# Side-chain replacements in a minibinder against a DUF433 protein

Target, a DUF433 domain-containing protein from Desulfobacterales: MGIMDIKLNPINIEDYLEIQSNMMRLKGYRIGIEHIVKCYQEGFTAEQISQEFPGVSLMKIYVIIAYYLQNKKTVDKYINQQIFFAEQQMKQDDQKTPLPVVERLRTIRRQKEKVLNENTFFTG

Starting minibinder, 87 residues: MSEEEAKKELSKLLMIGFYTDDEKERKELAKEVVKILKEELGIELSEKDINNFEELFKETEFASSYKNSPKDLTKRFMKEVDKILDN

Here is the predicted structure of the unmutated complex.
Amino acid sequence: MGIMDIKLNPINIEDYLEIQSNMMRLKGYRIGIEHIVKCYQEGFTAEQISQEFPGVSLMKIYVIIAYYLQNKKTVDKYINQQIFFAEQQMKQDDQKTPLPVVERLRTIRRQKEKVLNENTFFTG
Amino acid sequence: MSEEEAKKELSKLLMIGFYTDDEKERKELAKEVVKILKEELGIELSEKDINNFEELFKETEFASSYKNSPKDLTKRFMKEVDKILDN
């Protein structure tokens, strides 16, 4: 009779969290952890948060929440700084960012409408 | 795939495209977005448009969360798709 050997993979925060330019982001994504933590603070479950970020695993969401709870005071200070930084960017950015691909779609629509109008009989 | 299934998949791919850090994934997502638009939704785009999507995904860095979040950018894009399809 064999003895069962239980081997567990460790959770290394560096596999889930990246600090770059004093920003805390999900590793592999341009998603600041403040977006995840704010949803959690508002009462959303990890499953609900995962639905807002397709492709981001439920595991990553749970790890970020657990890390936040372990480091709540420091992360709260960080999030407040990020809110302040985002508000300053809003004051400097008055205009919508142009979306070239959206403008390409608008061009396609206008061309489609023009062709339809040219094919319409006037004697109606 | 149905028109609604195609729009749902497109929205998902756009979201991932806007926030992935993986340059290879951005390129593959741009190709898949153009493929769905053309093959499933009848919206003809070119190889130049694949590059435009890739550059859009690459350049969306730290945009204001109120105006340029991945969710808002996806919504703006899908609004234009809907206008094309409602004709």
């Amino acid at each position: 009779m064999g003895i069962m050997d239980i081997k567990l993979n460790p959770i290394n925060i560096e596999d889930y969290l990246e600090i770059q330019s004093n920003m805390m982001r999900l590793k592999g994504y341009r998603i600041g952890i403040e977006h995840i933590v704010k949803c959690y603070q508002e009462g959303f479950t990890a499953e609900q948060i995962s639905q807002e970020f397709p492709g981001v695993s439920l595991m990553k969401i749970y790890v970020i929440i657990a890390y936040y709870l372990q480091n709540k005071k420091t992360v709260d200070k960080y999030i407040n700084q990020q809110i302040f930084f985002a508000e300053q960017q809003m004051k400097q950015d008055d205009q919508k960012t142009p979306l070239p691909v959206v403008e390409r779609l608008r061009t396609i629509r206008r061309q489609k409408e023009k062709v339809l109008n040219e094919n319409t009989f006037f004697t109606g | 795939m149905s028109e609604e299934e195609a729009k749902k998949e497109l929205s998902k791919l756009l979201m991932i495209g806007f926030y992935t850090d993986d340059e290879k994934e951005r390129k593959e997502l741009a190709k898949e977005v153009v493929k769905i638009l053309k093959e499933e939704l009848g919206i003809e785009l070119s190889e130049k448009d694949i590059n435009n999507f890739e550059e859009l995904f690459k350049e969306t860095e730290f945009a204001s969360s109120y105006k340029n979040s991945p969710k808002d950018l996806t919504k703006r894009f899908m609004k234009e798709v809907d206008k094309i399809l409602d004709n």

The site has two main parts. Target loops around G28–I31 and F53–V56 meet the binder's first helix and the turn after it. Target L99 and the helix that follows present hydrophobic side chains (V101, V102, L105, I108) among basic ones (R104, R106, R109, K112), and face the binder's third and fourth helices.

All structures and outcomes here come from computation, and no affinity has been measured. Each design is compared with the reference, the best design up to that point, which is initially the starting sequence. Residues belong to the binder unless marked as the target's.

## Design 1: D21S, E44A, F53W, L73I

Once these replacements are in the sequence, predicted affinity is lower. No reliable binding arrangement emerges, so the new contacts are unknown. In the reference, loop residue D21 forms a salt bridge with target R25, which serine cannot do. F53 and L73 rest on target V101 and L99, and E44 is peripheral. The loss cannot be traced to one change, and the starting sequence remains the reference.

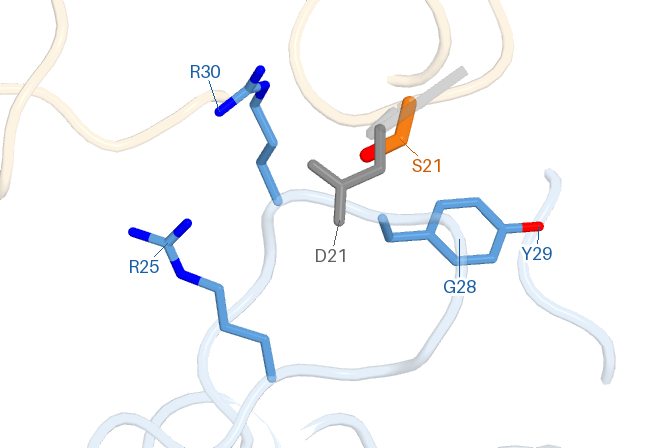
D21S near target R25 and G28–R30, with the old side chain gray, the new one orange and target residues blue. Here and below, any dashes link polar atoms that lie close in one sampled model; the text goes by what most predictions agree on, which may be fewer bonds.

## Design 2: F18L, L56Y, F62L

If these replacements are made, binding is likely to be better. In the first helix, L18 keeps the backbone hydrogen bond to target R30. In the third, Y56 touches target V101 but loses the leucine's contact with target L99. Loop position 62 gives up a marginal contact with target Q89. These contacts do not explain the gain. All three replacements enter the reference.

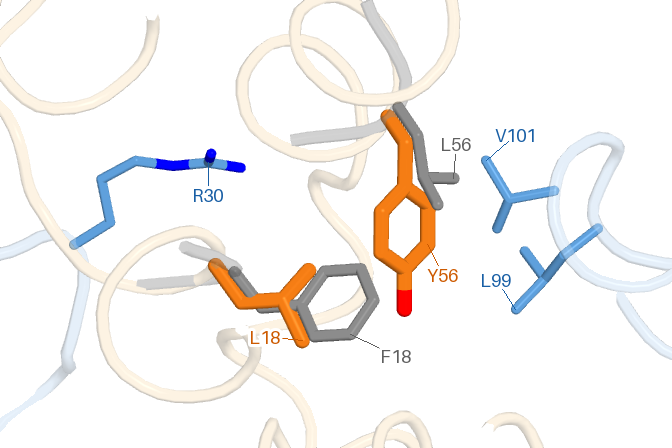
L56Y and F18L with target R30, L99 and V101.

## Design 3: E61D, E80V, N87G

Judged against the reference, this variant's modelled hold on the target is far looser. E80, in the fourth helix, lies against target V102, L105 and R106 and pairs with the arginine's charge. Valine loses both that salt bridge and the L105 contact. Positions 61 and 87 scarcely reach the target before or after, making E80V the likeliest cause. The reference stands.

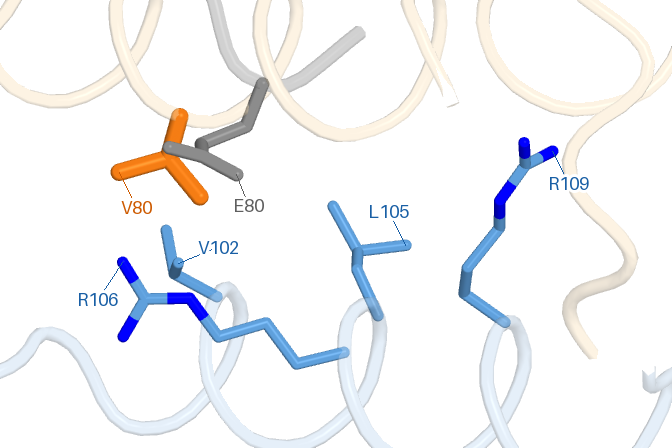
E80V with target V102, L105, R106 and R109.

## Design 4: Y19W, E61V, K83E

These replacements yield a binder predicted to grip less firmly. Y19, at the end of the first helix, sits among target Y29, I31, F53, P54 and V56 and hydrogen-bonds to the P54 backbone. Tryptophan loses that bond and the V56 contact, perhaps because its larger ring fits poorly. V61 stays peripheral. E83 gains a salt bridge to target R109, but the set still falls short and is dropped.

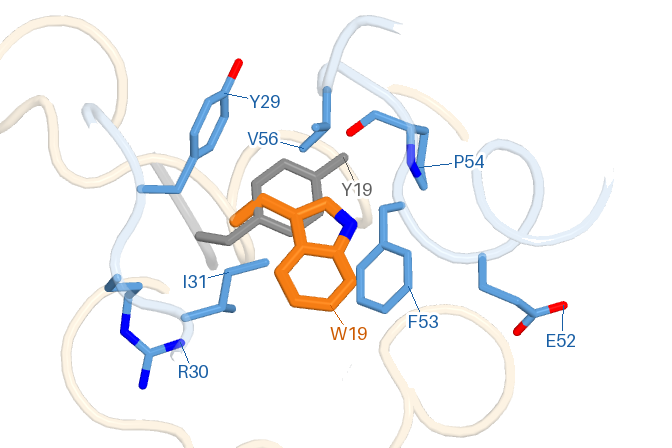
Y19W with target Y29–I31, E52–P54 and V56.

## Design 5: L45I, F77L

The expected consequence of this pair is roughly preserved binding. In the loop before the third helix, I45 meets target I108 as leucine does. In the fourth helix, L77 keeps target V101 and V102 but no longer reaches L105. Both positions stay hydrophobic, which probably suits this nonpolar surface. With no clear gain, the reference is retained.

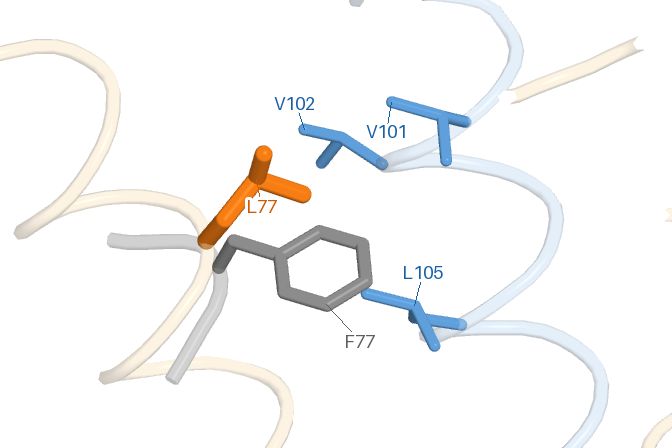
F77L with target V101, V102 and L105.

## Design 6: L18P, Y19M, E61D, R76Q

In the model, these replacements render the binder far less sticky toward the target. Proline, which can distort a helix, loses position 18's backbone hydrogen bond to target R30. M19 gives up target Y29 and V56 and the hydrogen bond to P54. Q76 exchanges target L99 for V102, and D61 gains a salt bridge to target R25. Disruption at positions 18 and 19 plausibly outweighs that gain. None is kept.

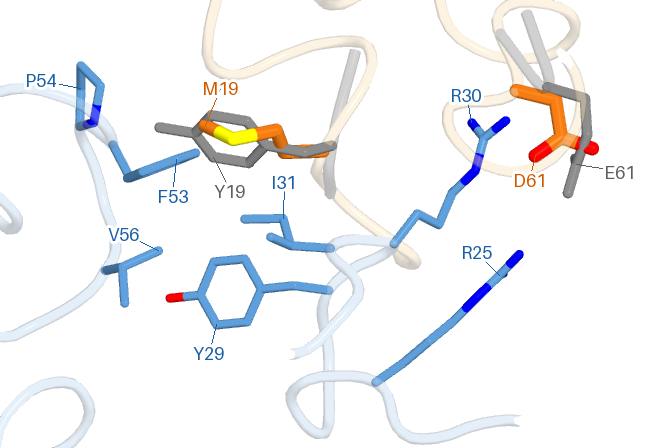
Y19M and E61D with target R25, Y29–I31, F53, P54 and V56.

## Design 7: T20A, L45A

With both alanines in place, computed affinity is lower. T20, just past the first helix, only brushes target G28–R30, and alanine retains a faint contact with R30. A45 loses the leucine's packing against target I108, the clearer change, suggesting that this position needs a longer hydrophobic side chain. The reference is unchanged.

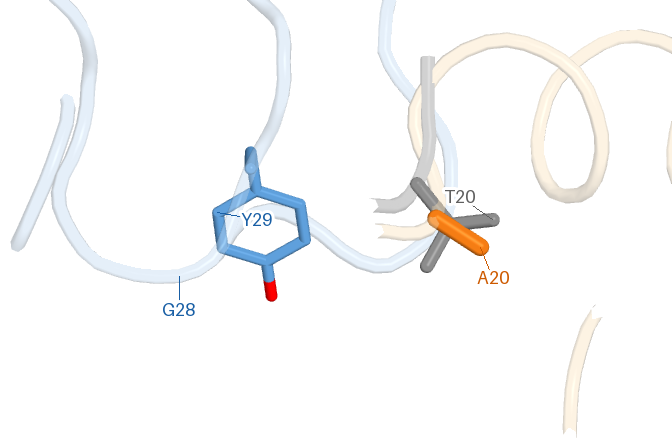
T20A with target G28 and Y29.

## Design 8: L18F, D21P, I84L

If this set is introduced, binding is likely to be much poorer, and the binder cannot be placed with confidence. In the reference, D21 shares a backbone hydrogen bond with target G28, which proline's lack of an amide hydrogen could prevent. I84, late in the fourth helix, packs against target L105 and R109, where leucine's different branching may fit less well. F18 is compatible with the starting complex, so it is a less likely cause. The set is discarded.

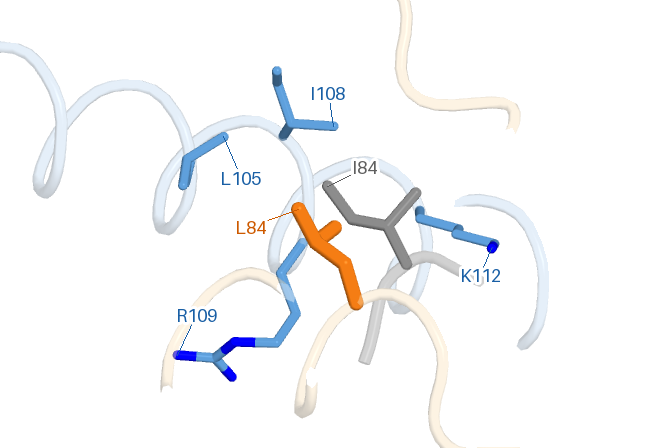
I84L with target L105, I108, R109 and K112.

## Design 9: Y19I, N87S

Against the reference, this variant's predicted hold is firmer. I19 keeps target Y29, I31 and F53 and the backbone bond with R30, while releasing P54 and V56. A compact, branched side chain may suit this hydrophobic spot, and the tyrosine's hydrogen bond appears dispensable. The terminal S87 only grazes the target. Elsewhere, S64 and Y66 gain contacts with target H35 and E87, and D21 no longer lies near the like charge of target E18. Both replacements are carried forward, with their separate contributions unresolved.

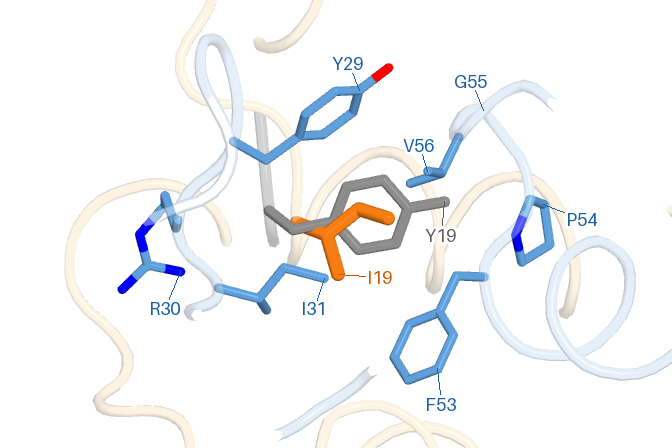
Y19I with target Y29–I31 and F53–V56.

## Design 10: S65A, Y66E, L73W

These replacements give a binder expected to grip more firmly, although each loses contact. In the loop before the fourth helix, A65 loosens from target K38. E66 abandons the tyrosine's contacts with target A86, E87 and M90 and only brushes K38. W73 loses target L99. Meanwhile, E44, N52 and E55 gain contacts with target R104, V101 and P100, respectively, so the benefit may come from a small change in seating. This design becomes the reference.

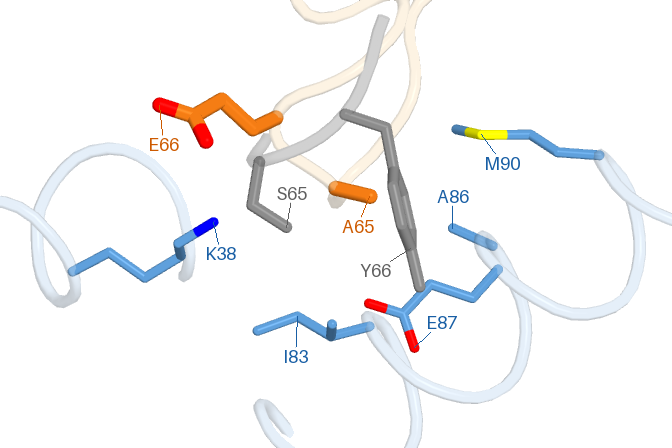
Y66E and S65A with target K38, I83, A86, E87 and M90.

## Design 11: E66Y, P70A, E80Q

The predicted consequence is greatly weakened binding. Q80 resembles glutamate in shape but lacks its charge, losing the salt bridge to target R106 and most of its packing on L105 and R106. The restored Y66 makes only faint contacts, A70 loses proline's light touch on target I31 and H35, and S64 loses a backbone bond to target K38. As in design 3, the loss is consistent with a need for an acid at position 80. The reference stands.

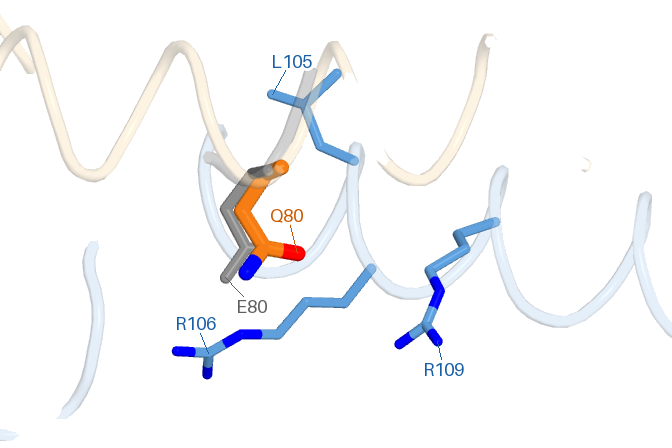
E80Q with target L105, R106 and R109.

## Design 12: L45R, N52L, Y56F, E80N

These changes make the modelled binder much less sticky, and it shifts position. All four residues leave the target's L99–I108 stretch for its tail, T120–T123, and the salt bridges from position 80 to target R106 and from D49 to target R104 disappear. Adding a positive charge at 45 and removing a negative one at 80 probably both disfavor the arginine-rich helix. None is kept.

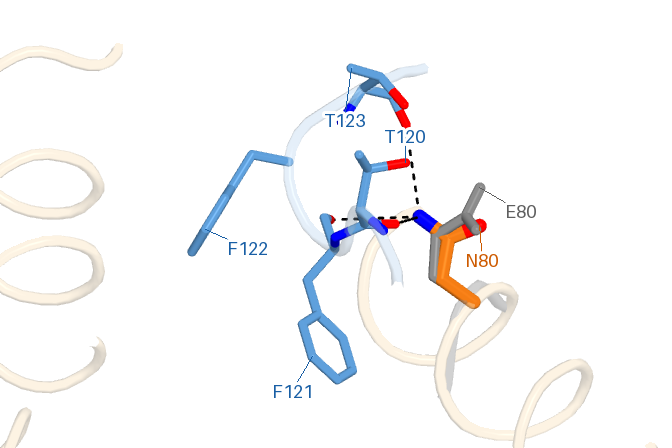
E80N with target T120–T123, the old binder laid onto the new pose.

## Design 13: L18W, N52L, E59G

With these replacements, predicted affinity is far lower. W18 keeps the backbone bond to target R30, L52 keeps target V101 and adds R104, and G59 loses only a slight contact with target L99. These local changes explain little. Elsewhere, E55, E61 and A63 lose target P100, K96 and H35, respectively. Glycine may destabilize the third helix, or tryptophan may crowd the interface. The reference is retained.

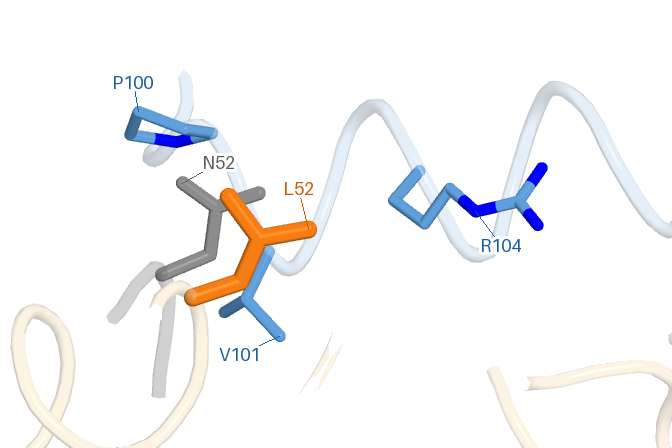
N52L with target P100, V101 and R104.

## Design 14: I16E, E44G, A63D, A65S

If these replacements are made, binding is likely to improve. E16, in the first helix, still rests on target P54, and G44 preserves the backbone bond to target R104. In the loop, D63 keeps its backbone bond to target H35 and adds packing on A86, while the restored S65 stays peripheral. E59 and P70 settle against target L99 and I31, though E80 loses L105. The added packing may account for the gain, but no single replacement can be credited. All four enter the reference.

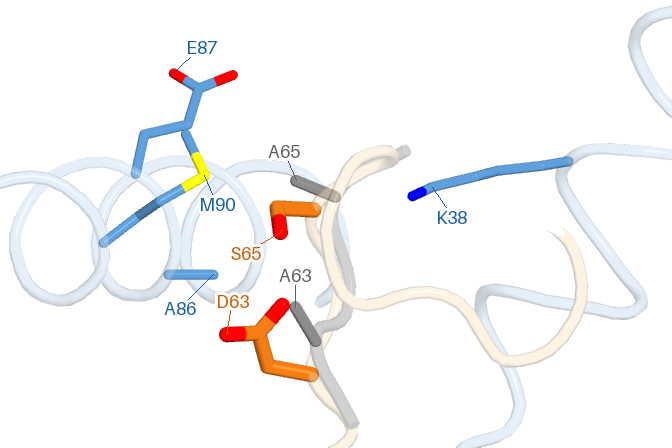
A63D and A65S with target K38, A86, E87 and M90.

## Design 15: E16I, L18F, I19A, E59S

Relative to the reference, this variant's computed hold is far looser. A19 retains the backbone bond with target R30 but loses all packing on Y29, I31 and F53, probably leaving a gap. I16 and F18 keep their predecessors' contacts, while S59 only skims target L99. Among other losses, K67 gives up a salt bridge to target D94. The set is dropped.

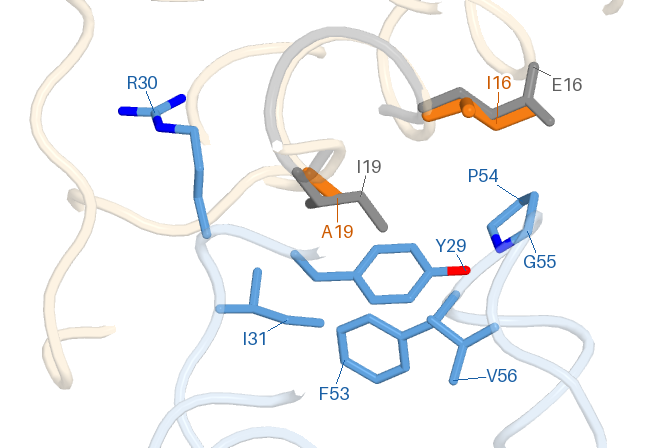
I19A and E16I with target Y29–I31 and F53–V56.

## Design 16: F53Y, S69Y, I84N

These replacements produce a binder predicted to grip much less firmly, in a different pose. Y53 lies on target Y67 instead of V101, and Y69 trades serine's faint contact with target H35 for packing on target Y78. N84 loses target L105, I108, R109 and K112. Polar groups at 53 and 84 plausibly undermine the hydrophobic face that holds the target helix. The reference stands.

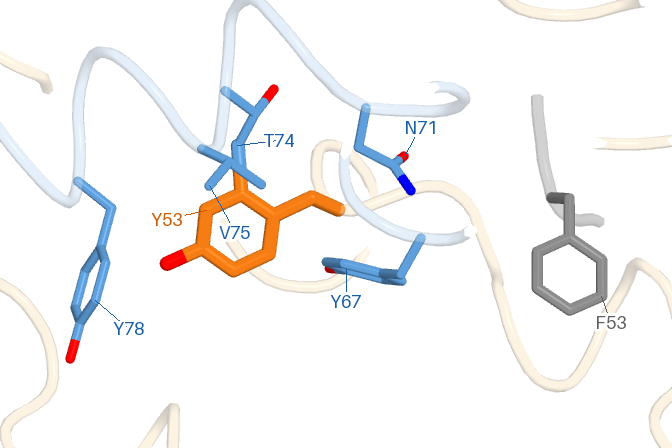
F53Y with target Y67, N71, T74, V75 and Y78, the old binder laid onto the new pose.

## The final design

Design 14 is the best overall, with a confidently modelled interface and predicted binding far better than at the start. It carries I16E, F18L, Y19I, E44G, L56Y, F62L, A63D, Y66E, L73W and N87S.

Final sequence: MSEEEAKKELSKLLMEGLITDDEKERKELAKEVVKILKEELGIGLSEKDINNFEEYFKETELDSSEKNSPKDWTKRFMKEVDKILDS

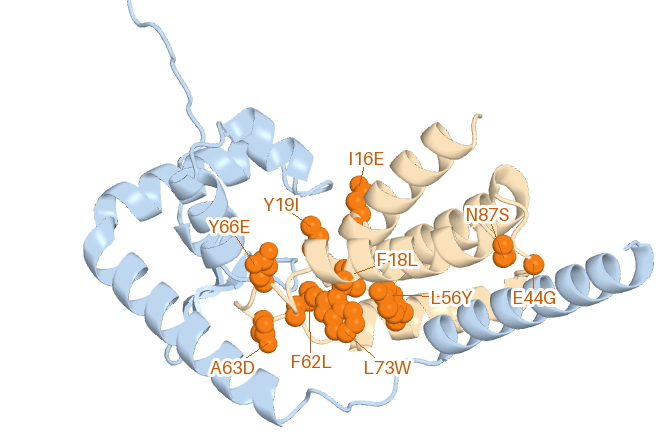
The final complex, with the target pale blue, the binder pale orange and side chains that differ from the start as orange spheres.

## What the target wants

Every design changes several residues, so these preferences are inferences. At the target loops, the predictions favor isoleucine at 19 against target Y29, I31 and F53, with tryptophan, methionine and alanine appearing only in poorer designs. They also favor leucine at 18, intact backbone bonds to target R30, and D21 beside target R25 and G28.

Along the target helix, the predictions favor hydrophobic packing bordered by acids: leucine or isoleucine at 45, F53, phenylalanine or leucine at 77, and I84, with D49 and E80 pairing with target R104 and R106. Every design that replaces E80 is predicted to bind far worse. The loop at 63–66 accepts acids at both ends and does not need an aromatic residue at 66.

The changes to avoid are neutralizing E80, shrinking 19 or 45 to alanine, placing proline at 18 or 21, and adding polar or positive groups at 45, 53 or 84. A new salt bridge elsewhere does not by itself ensure better predicted binding.